# Fitting a minibinder to a helical face of MliC

How can a small protein cover a surface where oily side chains lie among lysines and arginines? Burying nonpolar groups can drive association, but covering a charge costs energy unless a partner replaces the water it loses. A mostly helical site on an MliC family protein poses this problem to a 66-residue minibinder.

Target: MLKTEQRGWIKGRNDCWKSADQPACIADSYRLRIAELQARYRLVEATGPVFYQCDGNPAKEVVARFFRTEPPTAIVEFGDRSSLMYLEQTASGARYQGQNESLWEHDGEAIVVWGYQGPEMHCTAR

Starting binder: MDIDLEEIDEEFEQMLFKKFSPSDLKKVIEKIWKLMKKSKNKSTVEIVKLIIQEFLLVFLAWKYEK

Modelled complex:
Amino acid sequence: MLKTEQRGWIKGRNDCWKSADQPACIADSYRLRIAELQARYRLVEATGPVFYQCDGNPAKEVVARFFRTEPPTAIVEFGDRSSLMYLEQTASGARYQGQNESLWEHDGEAIVVWGYQGPEMHCTAR
Amino acid sequence: MDIDLEEIDEEFEQMLFKKFSPSDLKKVIEKIWKLMKKSKNKSTVEIVKLIIQEFLLVFLAWKYEK
């Protein structure tokens, strides 16, 4: 697992040759990798877990753990999958963004998109 | 940038494929740190610090993976 993650990350870092500012691109790649390692391997303290029930359906449970990494991250679980998400600023405020998943949360409520072109799930912390 | 990332990647491969002791970790960190001492470039110095941090985290992650 760790070996495959490192090799995949290296390929992404090496795409920095395309960047107008290669040193900045490389530094940013390492910062995101550091945050990823800290979250995935629990090398920093987590907040949570927070258990969400989505769409009023007890069978739809989303579990989120949040990490004070830089940038802040979350690990969000739904079904038998998990998604590492990074906090991003958007026009509608801050939200956690993974590869094909997102979580926008406010005061115990969350809007979760799970998977490519997935529908919004409207979730409430239990 | 005056850092040989391929050489750095080879050090990570050695750690992930071989049993890695705190003594081995120290030697690799010293090797990477020497790259920083050679550099007059501020962005290179920042990147070396990040490389060392990532290396330490990979070591910790490897130790606790099971």
């Amino acid at each position: 697992m760790l070996k495959t993650e490192q090799r995949g990350w290296i390929k992404g870092r090496n795409d920095c040759w395309k960047s107008a500012d290669q040193p900045a691109c490389i530094a940013d790649s390492y910062r995101l990798r550091i945050a990823e390692l800290q979250a995935r391997y629990r090398l920093v303290e987590a907040t949570g877990p927070v258990f969400y029930q989505c769409d009023g359906n007890p069978a739809k449970e989303v579990v989120a753990r949040f990490f004070r990494t830089e940038p802040p991250t979350a690990i969000v679980e739904f079904g038998d999958r998990s998604s590492l998400m990074y906090l991003e600023q958007t026009a509608s405020g801050a939200r956690y963004q993974g590869q094909n998943e997102s979580l926008w949360e406010h005061d115990g409520e969350a809007i979760v998109v799970w998977g490519y072109q997935g529908p919004e799930m409207h979730c409430t912390a239990r | 940038m005056d850092i040989d990332l391929e050489e750095i990647d080879e050090e990570f491969e050695q750690m992930l494929f071989k049993k890695f002791s705190p003594s081995d970790l120290k030697k690799v960190i010293e090797k990477i740190w020497k790259l920083m001492k050679k550099s007059k470039n501020k962005s290179t110095v920042e990147i070396v610090k990040l490389i060392i941090q990532e290396f330490l985290l990979v070591f910790l992650a490897w130790k606790y993976e099971k």

All structures and binding effects here are computed, and none is measured. Each variant is built from and compared with the template, the best design so far. Residues belong to the binder unless assigned to the target.

## The central helix and its flanks

The binder meets the target through helices 1 and 3. In helix 1, L16 rests on target L2, K3 and Q6. In helix 3, I47 covers target P23, I26 and A27, Q53 touches target I34, and L57 contacts target I34, L37, Q38 and L43. What happens with L16A, I47K, Q53N and L57A?

Result: Computed binding goes down sharply, and no reliable complex emerges. Shortening two leucines and placing a charge against a nonpolar patch probably removes too much packing.

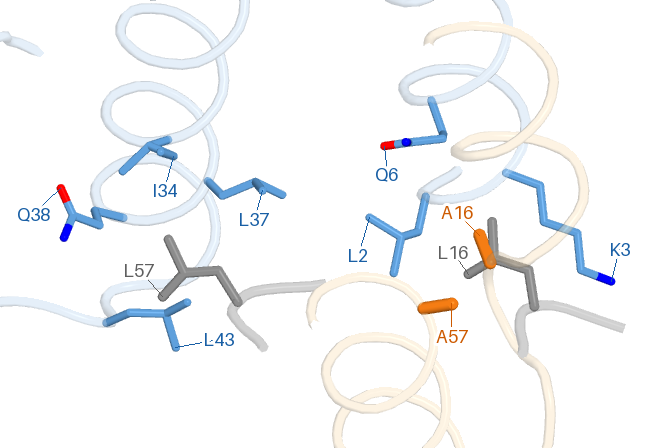
L57A and L16A, overlaid on the template's pose near target L2, K3, I34 and L37, with old side chains gray, new ones orange and target residues blue. Here and below, any dashes link polar atoms that lie close in one sampled model; some don't hold up in repeat predictions, and the text doesn't count them.

F17, in helix 1, lies against target K3 and R7, while Y64, late in helix 3, has no lasting contact. How do F17D and Y64K fare?

Result: Predicted binding is essentially unchanged, so the starting design remains the template. D17 forms salt bridges with target K3 and R7. K64 hydrogen-bonds to the backbone of target Y41 and R42 and touches target L43. These gains may only offset the lost aromatic packing.

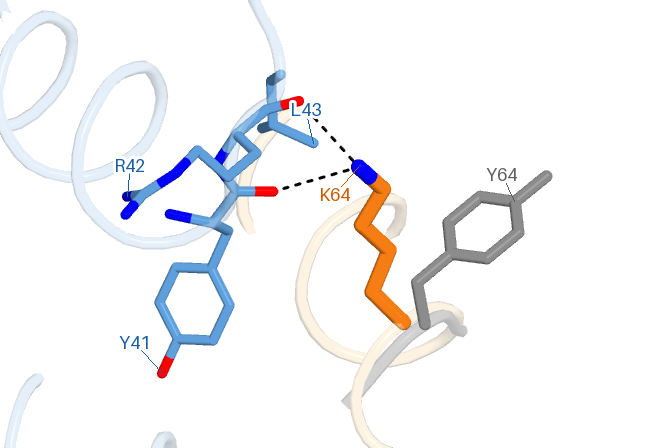
Y64K beside target Y41, R42 and L43.

What if F17D instead accompanies K19G, at a loop position with no steady target contact?

Result: Computed binding stays about level. D17 pairs with target K3, and G19 makes no steady contact either. Position 17 apparently accepts either a ring against the lysine or an acid near its charge.

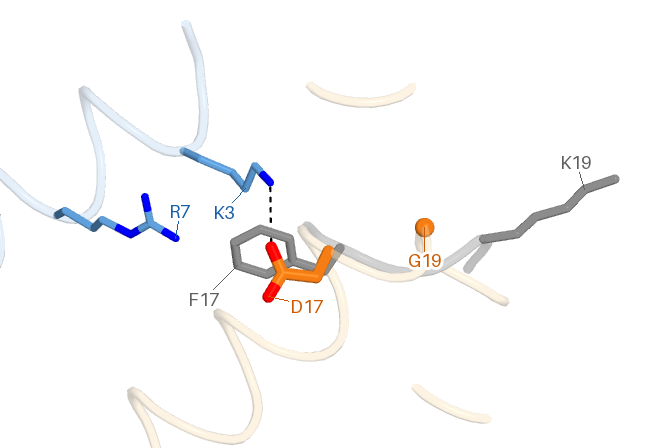
F17D and K19G with target K3 and R7.

I8 grazes target Y30, and I51 packs against it. E54, midway along helix 3, lies on target Y30, R33 and L37, with a hydrogen bond to target Q6 and a salt bridge to target R33. What do I8M, I51N, E54L and L57F do together?

Result: This is a much poorer predicted binder. M8 has no steady contact, N51 hydrogen-bonds to target Y30, and L54 trades polar bonds for packing on target W9, Y30, R33 and I34. Neither L54 nor F57 reaches target L37, and M1, L16 and Q53 also lose contacts, suggesting a disturbed fit.

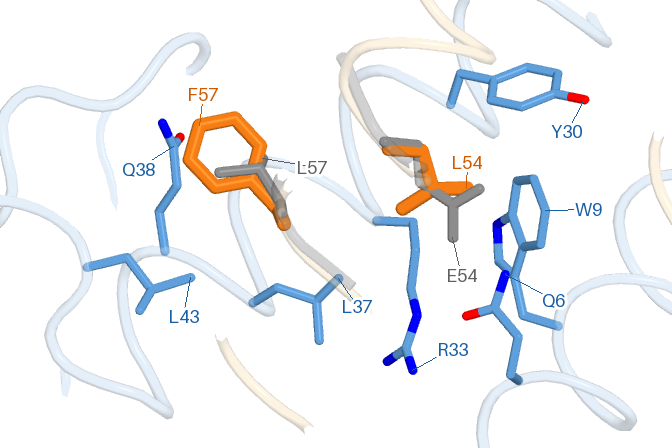
E54L and L57F among target W9, Y30, R33, L37 and L43.

L5, early in helix 1, leans on target R13. What follows from L5Q with Y64K?

Result: Predicted binding is greatly reduced, with no dependable pose. Y64K was tolerated alongside F17D, but the contacts do not reveal why this pairing fails.

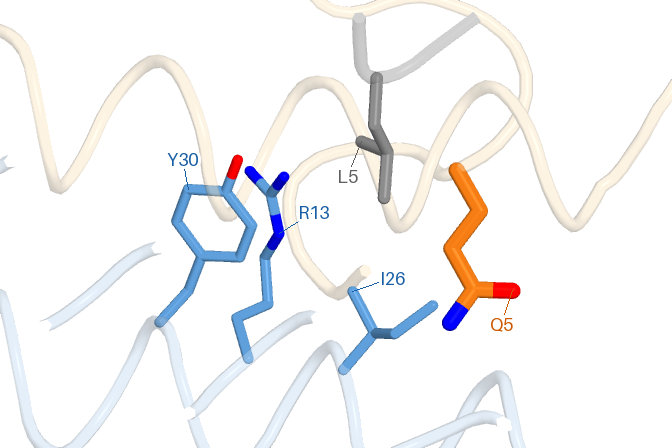
L5Q, superimposed on the template's pose near target R13, I26 and Y30.

E13, in helix 1, forms a salt bridge with target R7. How does E13D combine with F17D?

Result: There is little change in computed binding. D13 keeps the bridge and D17 pairs with target K3, probably because these long, flexible basic side chains can reach shorter acids.

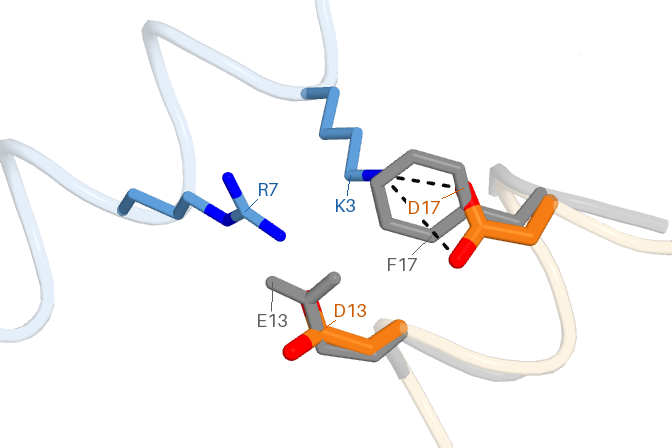
E13D and F17D facing target K3 and R7.

## Side-chain size along helix 3

Like E54 and L57, V58 touches target L37. What comes of E54G, L57T and V58K, together with F17Y beside target K3 and R7?

Result: Computed binding drops steeply, and the binder cannot be placed with confidence. All three residues covering target L37 become smaller or charged, and glycine may also weaken the helix.

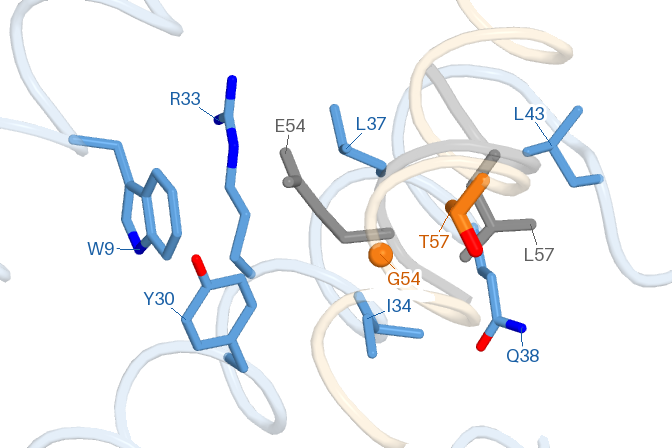
L57T and E54G, overlaid near target Y30, R33, I34 and L37.

Toward opposite ends of helix 3, I47 covers target P23, I26 and A27, and A61 meets target L2 and Y41. What is the effect of enlarging both with I47F and A61V?

Result: The variant is a far poorer predicted binder. F47 exchanges target P23 for Y30, while V61 keeps the same partners. E54 gains target I34, but E46 loses its salt bridge to target R31 and L60 leaves target L43. The extra bulk may unseat the helix.

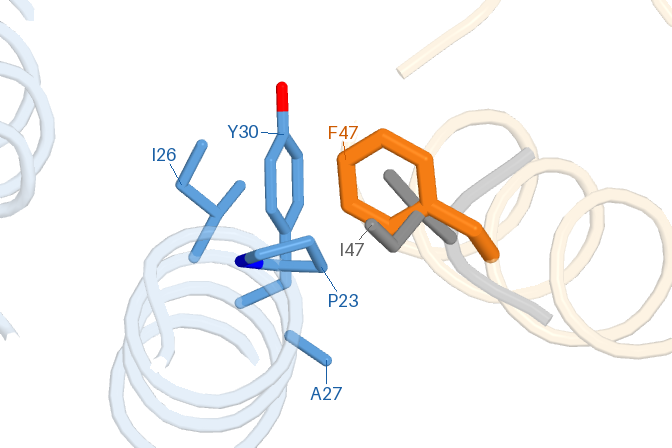
I47F against target P23, I26, A27 and Y30.

L50 nestles among target A27, Y30, R31 and I34, whereas S43 only brushes target P23. How do L50A and S43V fare alongside L16Q and A61F, both near target L2?

Result: Predicted binding is heavily reduced, and no convincing pose remains. A cavity at 50, polarity at 16 or crowding at 61 could each contribute.

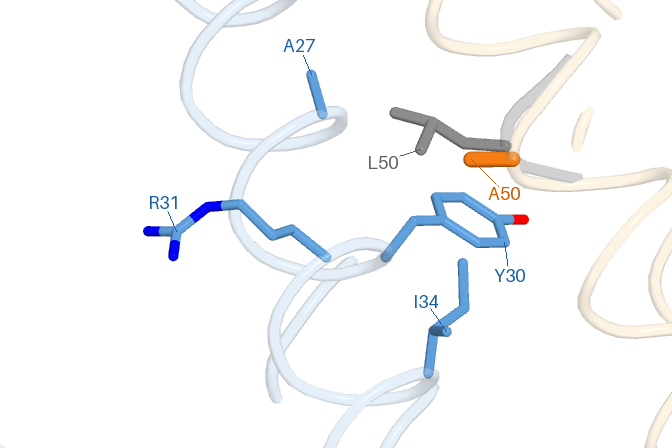
L50A with target A27, Y30, R31 and I34.

L5 touches target R13, and Q53 touches target I34. What about introducing charges with L5D and Q53R?

Result: Computed binding goes down a long way, leaving the pose uncertain. An acid near target R13 looks attractive, but R53 might be repelled by other target arginines. The cause is unresolved.

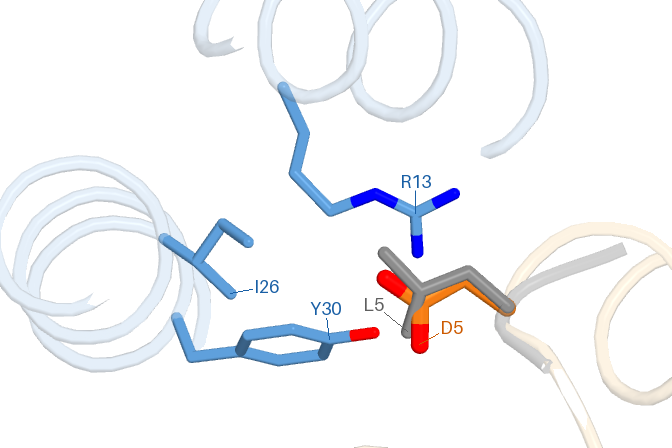
L5D near target R13, I26 and Y30.

I47 and L50 share contact with target A27. What happens when I47Y and L50F join L5S and F17H, which face target R13 and the target's K3/R7 pair, respectively?

Result: A much poorer predicted binder results, with no trustworthy pose. Two rings on successive helical turns may not fit where aliphatic side chains did, though the helix 1 edits could also matter.

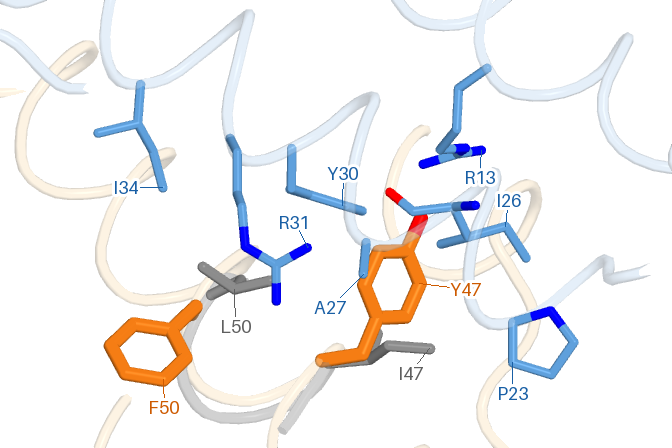
I47Y and L50F, overlaid on the template's pose near target P23, I26, A27 and Y30.

## Position 54 and the surrounding rim

E54 bonds to target Q6 and R33, and A61 sits against target L2 and Y41. What do E54D and A61R bring?

Result: Predicted binding is strongly reduced, and no pose is well supported. Aspartate keeps the charge but offers less reach and packing surface, while arginine may overfill the alanine's space.

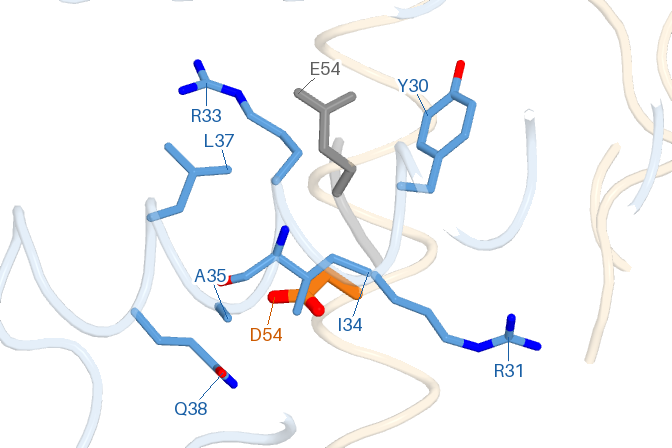
E54D, placed on the template's pose near target Y30, R33, I34 and L37.

N41, in a loop, has no stable contact, and W62, in helix 3, skims target L2. How do N41D and W62K fare with L5Q, beside target R13, and E54M, at the salt bridge to target R33?

Result: Computed binding goes up, and this variant becomes the template, carrying all four edits forward. M54 packs on target W9, Y30 and R33. Q5 packs against and hydrogen-bonds to target R13 and Y30. D41 and K62 add no real contact. Flexible methionine may suit the aromatic surface, but no edit is isolated, and L5Q also appeared in a much poorer variant.

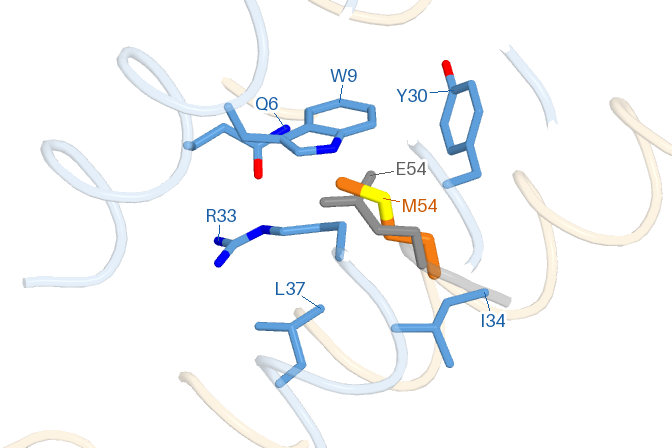
E54M among target Q6, W9, Y30, R33 and L37.

D9, in helix 1, touches target I10 and forms a salt bridge with target R13, while K62 just reaches target L2. What do D9L and K62E change?

Result: Predicted binding is reduced. L9 only grazes target R13 and Y30, and Q5 loses its hold on target R13. New salt bridges, from E62 to target K3 and E6 to target R13, do not compensate, nor does extra packing by M54 and F55. D9 may help position the arginine for Q5.

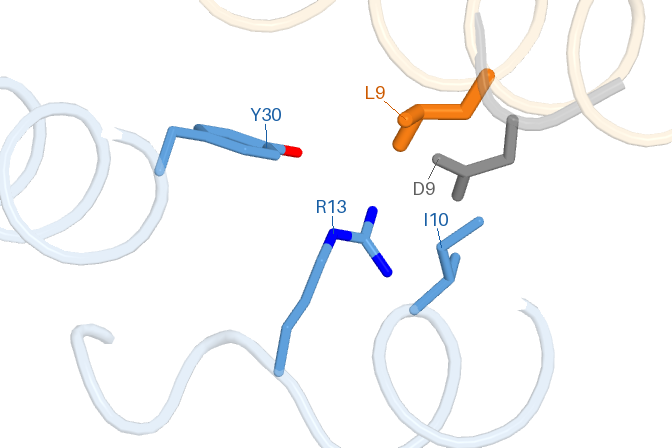
D9L beside target I10, R13 and Y30.

L16 covers target L2, K3 and Q6, and M54 covers target W9, Y30 and R33. How does the template respond to L16A and M54K?

Result: Computed binding falls markedly. A16 scarcely reaches target L2. K54 hydrogen-bonds to target Q6 but loses target W9 and brings a positive charge close to target R33. Lost packing and repulsion probably both contribute.

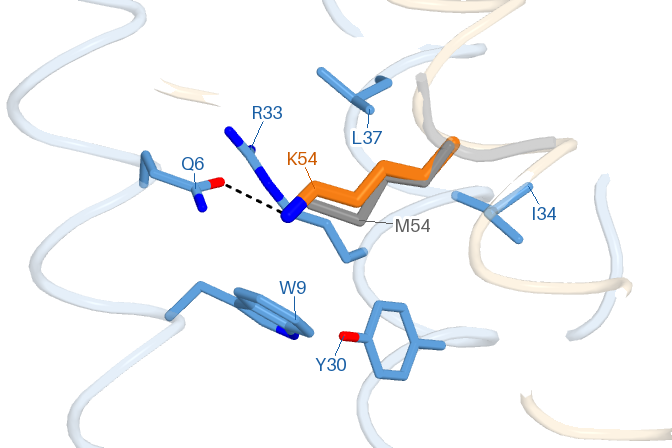
M54K near target Q6, W9, Y30 and R33.

## The ends of the interface

L16, A61 and, lightly, K62 surround target L2, while I51 rests on target Y30. What follows from L16K, I51R, A61S and K62L?

Result: This variant is a far weaker predicted binder. K16 loses steady contact, perhaps repelled by target K3, and S61 retains only target Y41. L62 packs on target L2 and R51 hydrogen-bonds to target Y30, but Q5 loses its hydrogen bond to target R13 and V58 leaves target L37. The new contacts seem poor substitutes for the old.

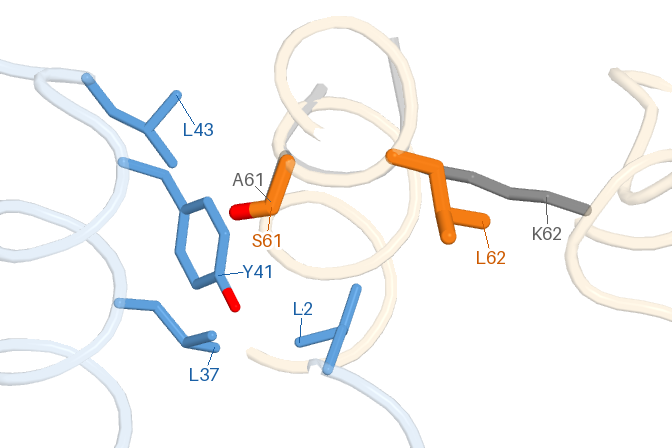
A61S and K62L with target L2, L37, Y41 and L43.

M54 and L57 pack centrally, L60 touches target L43, and E65, just past helix 3, hydrogen-bonds to the backbone of target M1 and L2. What is the effect of M54Q, L57V, L60N and E65L?

Result: Predicted binding is drastically reduced, and the binder adopts a different pose. Q54 only brushes target Y30, and the other three edited residues make no steady contact. Removing several anchors at once likely releases helix 3 from its position.

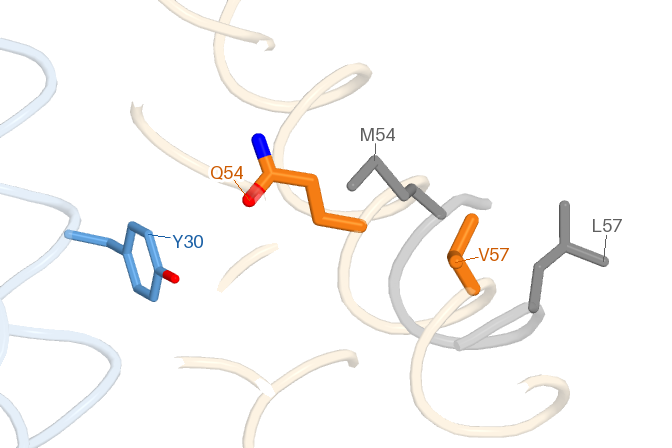
M54Q and L57V near target Y30, with the template overlaid on the variant's pose.

In the current template, F17 rests on target K3 and Y64 on target L43. How do F17D and Y64K fare in this setting?

Result: Predicted binding is improved, and both edits enter the template. D17 forms a salt bridge with target K3, and E13 gains one too. K64 keeps contact with target L43 and adds hydrogen bonds to the backbone of target Y41 and R42. The same pair was neutral in the starting design, so its value seems to depend on the other edits.

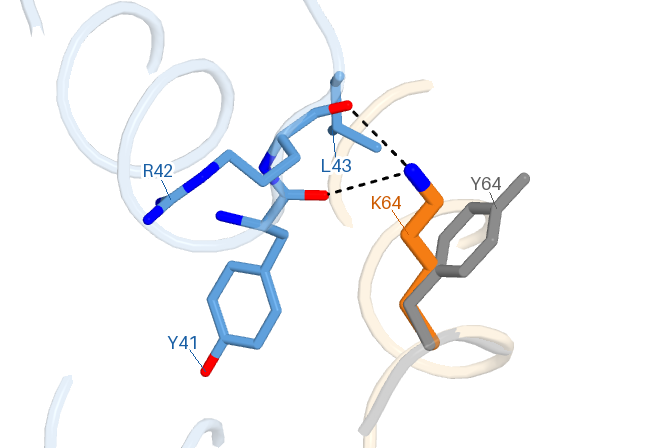
Y64K alongside target Y41, R42 and L43.

## The whole interface

This last variant is the best overall, with a confidently modelled interface and better predicted binding than the start. It carries L5Q, F17D, N41D, E54M, W62K and Y64K.

Final binder: MDIDQEEIDEEFEQMLDKKFSPSDLKKVIEKIWKLMKKSKDKSTVEIVKLIIQMFLLVFLAKKKEK

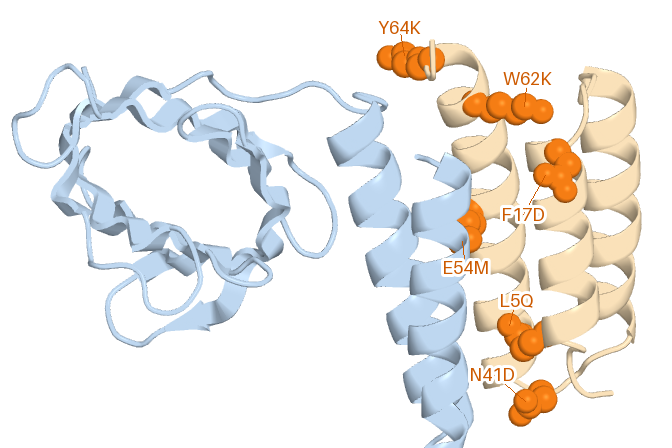
The final complex, with the target pale blue, the binder pale orange and side chains that differ from the start as orange spheres.

What does this target want? Because edits came in groups, individual preferences are inferences. The predictions favor an aliphatic stripe on helix 3, with I47, L50, I51, M54, L57, V58 and L60 covering the target from P23 through Y30, I34 and L37 to L43. L16 and a small A61 enclose target L2.

Around that core, they favor acids at 9, 13, 17 and 46 facing target R13, R7, K3 and R31. Hydrogen bonds from Q5, K64 and E65 complete the rim, although Q5 and K64 occur together in both the best design and a much poorer one.

The predictions argue against shortening the core leucines, adding bulk at 47, 50 or 61, removing the acid at 9, or placing lysine at 16 or 54, next to the target's own positive charges.